Reshaping a minibinder against a response regulator receiver domain

The target is a response regulator receiver domain protein from Pasteurellaceae, and the binder is a helical miniprotein of 88 residues. Every structure and outcome here is computed, with no measured affinity behind it.

Target sequence: MNKILIVEDQEEKRNEIEKFILSLDIKAEINNKTSLRGALKEISNNQSAYSLIILDMSLPSYDPSEDDINGGEPESFAGAEILSQMHLRHINIPTIVITQFSKFIGVNVEFKDLDKLFNSKYCDFYKGSIFYNSIDNKWKKELDQLISNLFLKEIN

Starting design: SRELKRLLDAAEDIYQDLVAAEDSIESEDELRRAVRAAFRRIRDLLRREGASREDAYRVLLFAVVQIQARFNNPEAQGVKDEVMRELQ

The starting design rests mainly on its third helix. There, Leu61 and Phe62 lie against target Leu117 and nearby residues, Val65, Gln68 and Ala69 gather around target Phe77, and Val64 meets target Val107. On the same helix, Arg70 forms a salt bridge with target Glu81, and Arg58 sits close to the likewise positive target Lys116. From the first helix, Leu4 touches target Ser120, while Asp9 and Glu12 pair with target Lys121. From the fourth, Gln77 reaches target Val107.

Each step makes one or more replacements in the binder and compares the result with the best design so far.

Step 1. Grafting Gln68Val onto the starting design leaves its predicted grip about the same. Valine touches target Phe77 and Val107, just as glutamine does, so the polar amide seems to add little beside these hydrophobic loop residues. The starting design stays in place.

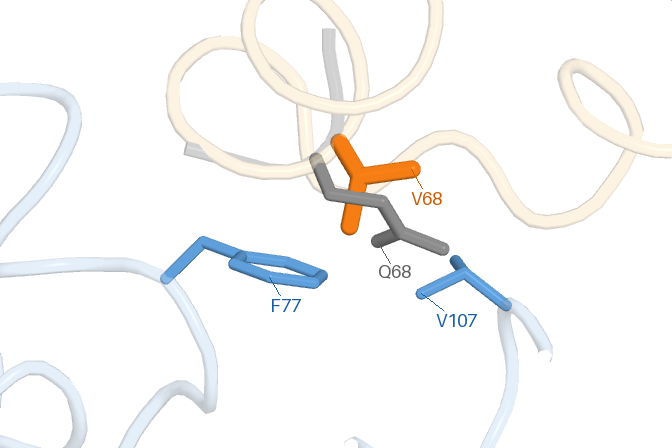
Gln68Val beside target Phe77 and Val107, with the old side chain in gray, the new one in orange and the target's residues in blue. These views use one predicted model apiece and draw its polar contacts as dashes; the text follows the consensus of the predictions, so the two can differ.

Step 2. With Glu12Met and Gln16Arg together, the modelled interaction is undermined. On the first helix, Glu12 pairs with target Lys121 and Gln16 grazes target Leu88, whereas the variant cannot be placed reliably. Methionine cannot make the salt bridge, and arginine brings a charge toward a hydrophobic residue, so either could be responsible.

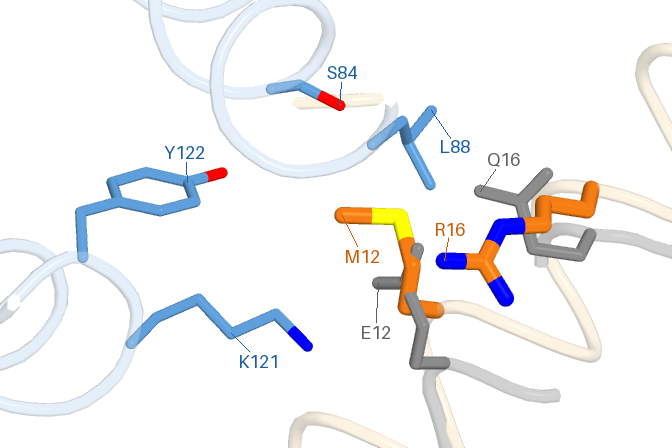
Glu12Met and Gln16Arg with target Ser84, Leu88, Lys121 and Tyr122.

Step 3. The predicted effect of Lys5Glu is weaker binding. The lysine, on the first helix, only brushes target Ser120, and the variant has no dependable bound arrangement. Reversing the charge may matter, but so faint a contact does not explain the loss.

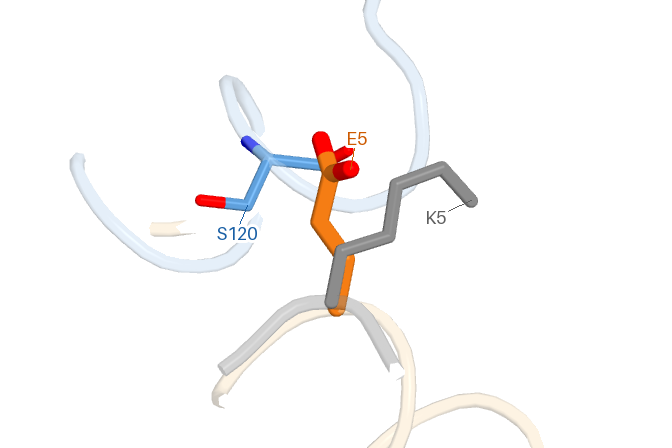
Lys5Glu near target Ser120.

Step 4. Val65Leu is probably a neutral change for predicted binding. In the middle of the third helix, valine rests on target Phe77, and the longer leucine also reaches target Ala80 and Phe118. This hydrophobic patch appears to accept either size without rewarding the extra contact, and valine stays.

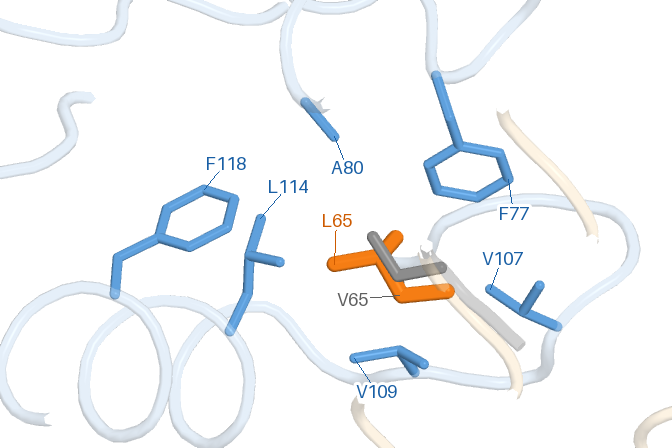
Val65Leu among target Phe77, Ala80, Val107, Val109, Leu114 and Phe118.

Step 5. The predicted grip of the Gln68Leu variant loosens. Glutamine lies against target Phe77 and Val107, but with leucine the binder's placement becomes uncertain. Since valine is tolerated here, the trouble may be leucine's shape, which branches farther from the backbone, more than its hydrophobicity.

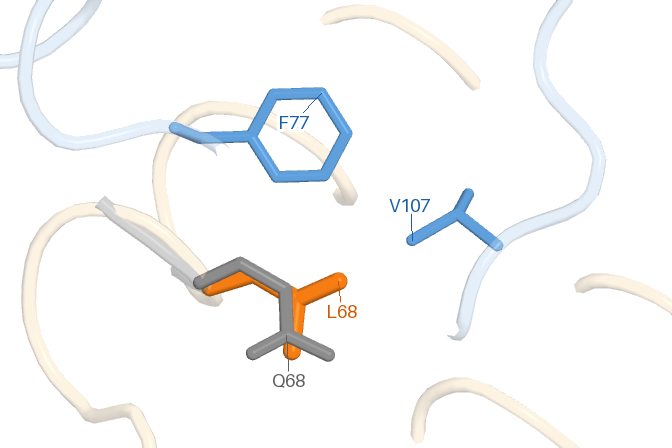
Gln68Leu beside target Phe77 and Val107.

Step 6. Introducing Gln77Glu leaves the computed grip essentially unchanged. This fourth-helix position keeps its contact with target Val107 and adds target Asn108, while binder Val65 picks up target Val109. The loop seems to tolerate a negative charge without benefiting from it, and the replacement is not kept.

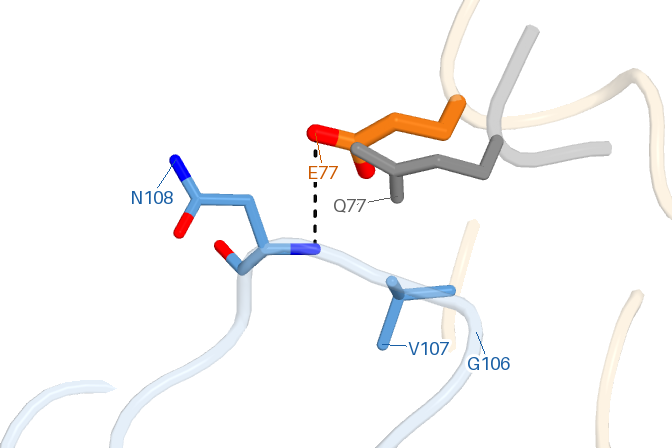
Gln77Glu alongside target Gly106, Val107 and Asn108.

Step 7. After Gln16Ala, the modelled interaction is largely undisturbed. Glutamine's faint touch on target Leu88 disappears, as does the contact between binder Leu61 and target Asp113. Trimming a side chain at no apparent cost suggests that it contributes little. The starting design remains the best so far.

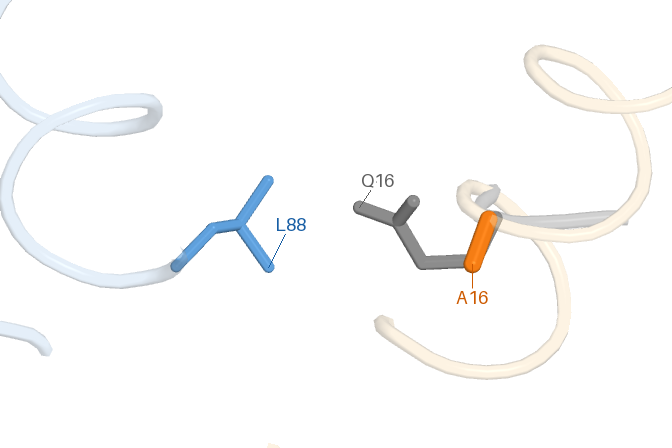
Gln16Ala opposite target Leu88.

Step 8. The expected effect of Ala69Asn is that binding gets weaker. Alanine sits against target Phe77 and Glu81, while the asparagine variant finds no convincing position on the target. Where a methyl group already makes contact, there is probably little room for a larger, polar amide.

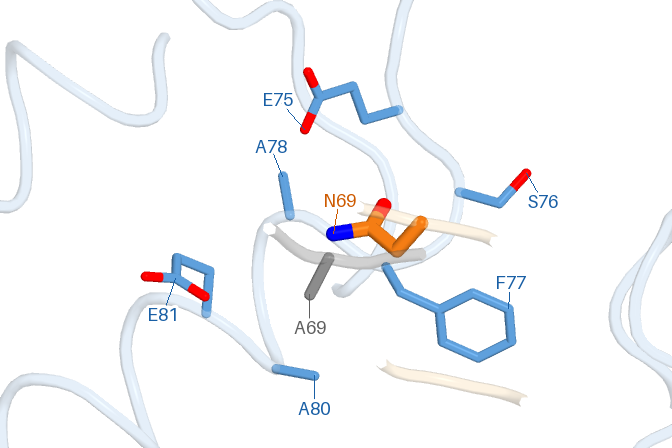
Ala69Asn with target Phe77, Ala80, Glu81 and their neighbors.

Step 9. Tyr57Arg is predicted to make a worse binder. The tyrosine, on the third helix, only skims target Asn108 and Asp113. Arginine could in principle pair with that aspartate, but no trustworthy complex emerges, and the contacts leave the loss unexplained.

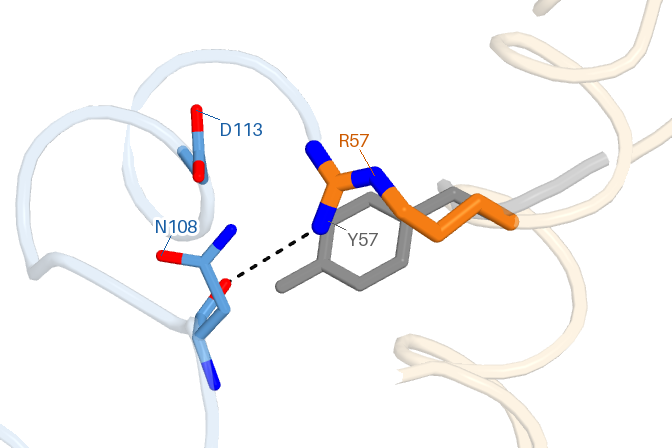
Tyr57Arg near target Asn108 and Asp113.

Step 10. The modelled grip of the Gln66Met variant tightens greatly. Glutamine at this third-helix position makes no lasting contact, whereas methionine settles on Ala80 and Ser84 of a target helix. Those small residues plausibly leave a hollow that a flexible, nonpolar side chain can fill. Elsewhere, binder Leu8 reaches target Ser120, and binder Glu12 gains a hydrogen bond to target Ser84 and contact with target Leu88. Binder Leu61 lets go of target Leu117, and binder Phe62 of target Phe118 and Tyr122. This becomes the best design so far.

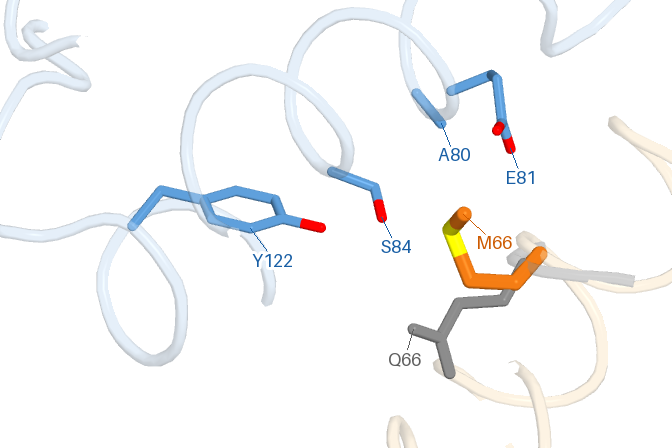
Gln66Met facing target Ala80, Glu81, Ser84 and Tyr122.

Step 11. Grafting Lys5Gln and Glu12Ala onto the best design so far sharply loosens its predicted grip. Beforehand, Lys5 touches target Cys123, and Glu12 engages target Ser84, Leu88 and Lys121. Afterward, the binder cannot be placed with confidence. Alanine can supply neither the hydrogen bond nor the salt bridge, which echoes step 2, but position 5 is also sensitive in step 3, so the blame cannot be assigned.

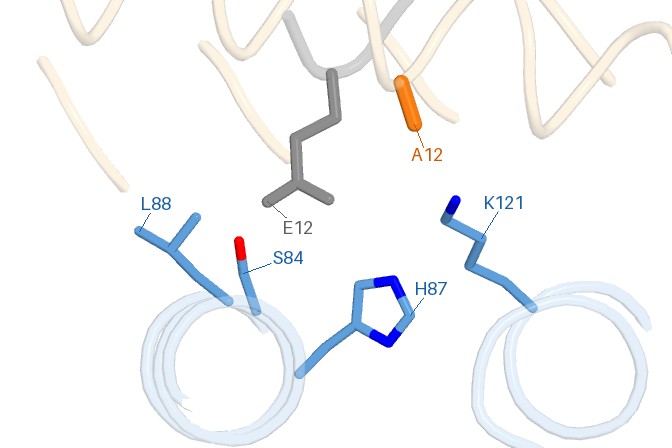
Glu12Ala with target Ser84, His87, Leu88 and Lys121.

Step 12. Due to Met66Ala, the computed interaction is severely undermined. Alanine falls short of target Ala80 and Ser84, and a hydrogen bond from binder Tyr15 to target Glu81 also goes. Since both polar glutamine and tiny alanine fare much worse than methionine, the position appears to need reach and nonpolar character together. Met66 stays.

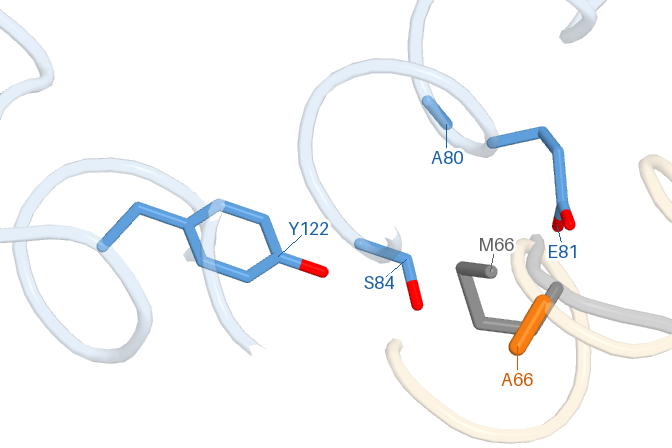
Met66Ala facing target Ala80, Glu81, Ser84 and Tyr122.

Step 13. The predicted effect of Glu22Tyr with Phe62Tyr is weaker binding. Position 22 has no stable target contact in either form. At position 62, tyrosine stays on target Lys121 and hydrogen bonds to target Tyr122 but leaves target Leu117, which binder Leu61 regains and binder Leu8 loses. Binder Glu12 also loses its contact with target Leu88 and its salt bridge to target Lys121. The added hydroxyl may unsettle this region, though the two replacements are not tested separately.

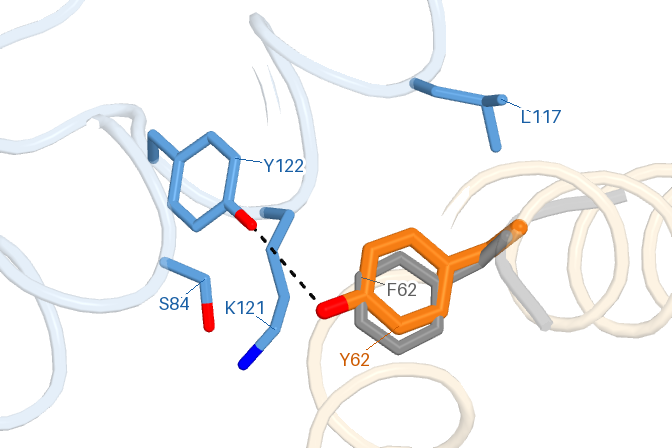
Phe62Tyr among target Ser84, Leu117, Lys121 and Tyr122.

Step 14. Glu12Asp with Gln68Val is predicted to make a better binder. The shorter aspartate keeps the salt bridge to target Lys121 while giving up target Ser84 and Leu88, and valine holds target Phe77 but not Val107. Binder Lys5, Tyr57 and Leu61 gain contact with target Ser120, Asp113 and Leu117, respectively, while binder Tyr15, Val64 and Val65 lose their links to target Glu81, Val107 and Leu114. Gln68Val alone is neutral in step 1, which hints at the aspartate, but that design lacks Met66, so the credit stays with the pair. Both are carried forward.

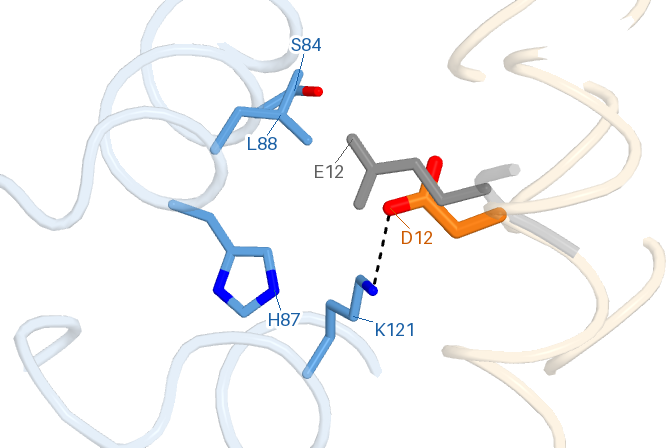
Glu12Asp with target Ser84, His87, Leu88 and Lys121.

Step 15. The predicted grip of the Glu75Asp variant neither tightens nor loosens appreciably. Neither acid at this fourth-helix position holds on to the target. Binder Val64 and Gln77 regain target Val107, while binder Tyr57 leaves target Asp113, and binder Asn72 and Lys80 part from the target's own Glu75. These shifts seem to matter little overall, and the replacement is dropped.

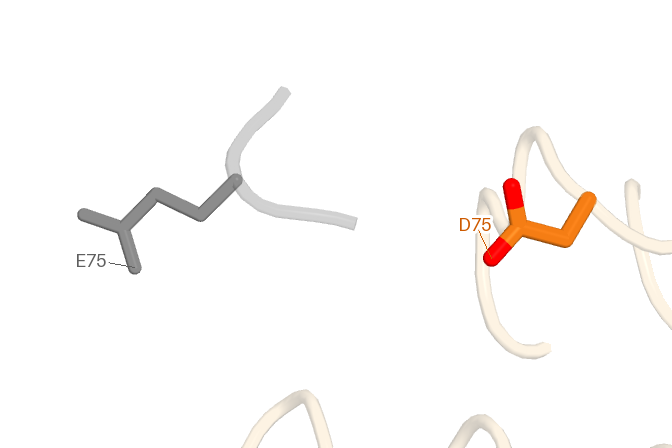
Glu75Asp, with the old binder laid onto the new pose and no target residue near enough to draw.

Step 16. Putting Phe62Met into the best design so far greatly loosens its modelled grip. Methionine still touches target Leu117 and Lys121 and even adds target Tyr122. However, binder Tyr57 and Leu61 lose target Asp113, and binder Lys80 loses its salt bridge with target Glu75. The flat, rigid ring may seat the third helix in a way that a flexible chain cannot, so Phe62 stays.

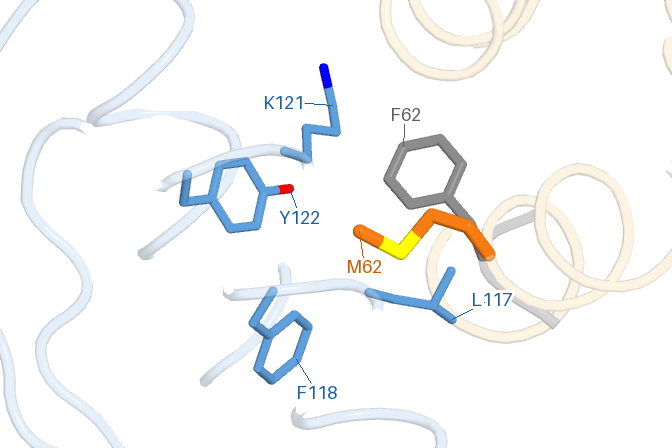
Phe62Met among target Leu117, Phe118, Lys121 and Tyr122.

Step 17. Due to Arg58Tyr, the predicted interaction is strongly reinforced. Arginine forms a salt bridge with target Asp113 but also lies against the positive target Lys116. Tyrosine rests on both and hydrogen bonds to the aspartate, probably relieving repulsion while preserving a polar link. In keeping with that, binder Glu54 now pairs with target Lys116. Binder Tyr57 also hydrogen bonds to target Asp113 and binder Val64 returns to target Val107, although binder Lys5 leaves target Ser120 and binder Asn72 and Lys80 leave target Glu75. The replacement is kept.

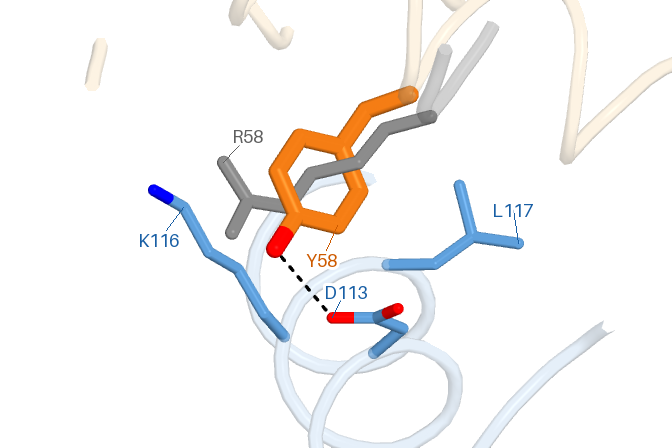
Arg58Tyr beside target Asp113, Lys116 and Leu117.

The best design overall comes from step 17 and carries Glu12Asp, Arg58Tyr, Gln66Met and Gln68Val. It is predicted to bind far better than the starting design, and its interface is modelled with confidence.

Final design: SRELKRLLDAADDIYQDLVAAEDSIESEDELRRAVRAAFRRIRDLLRREGASREDAYYVLLFAVVMIVARFNNPEAQGVKDEVMRELQ

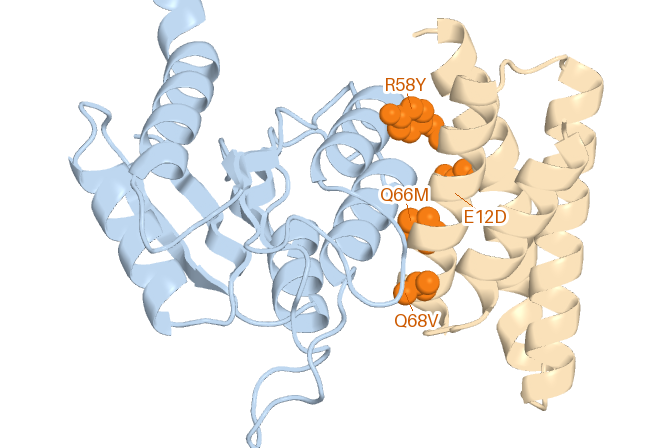
The whole final complex, with the target in pale blue, the binder in pale orange and the side chains that differ from the start as orange spheres.

Against this target, the predictions favor a third helix with a nonpolar center and polar links at either end. The clearest preferences on the binder are a long, nonpolar methionine at 66 over target Ala80 and Ser84, a phenylalanine at 62 against target Leu117 and Lys121, and an uncharged, hydrogen-bonding tyrosine at 58 beside target Asp113 and Lys116. Compact side chains at 68 and 69 suit target Phe77, while 65 accepts valine or leucine.

Around that center, the favored design matches the target's charges. Binder Asp9 and Asp12 meet target Lys121, binder Glu54 meets target Lys116, and binder Arg70 meets target Glu81, although of these positions only 12 is varied, and always together with another.

The predictions disfavor alanine or glutamine at 66, methionine at 62, leucine at 68, asparagine at 69, arginine at 57 or 58, and glutamate at 5. They also disfavor the paired replacements that remove the acid at 12 or put tyrosines at 22 and 62. Extra contacts alone are a poor guide, as steps 4 and 6 show: what the predictions appear to reward is a side chain whose shape and charge suit its own patch of the target.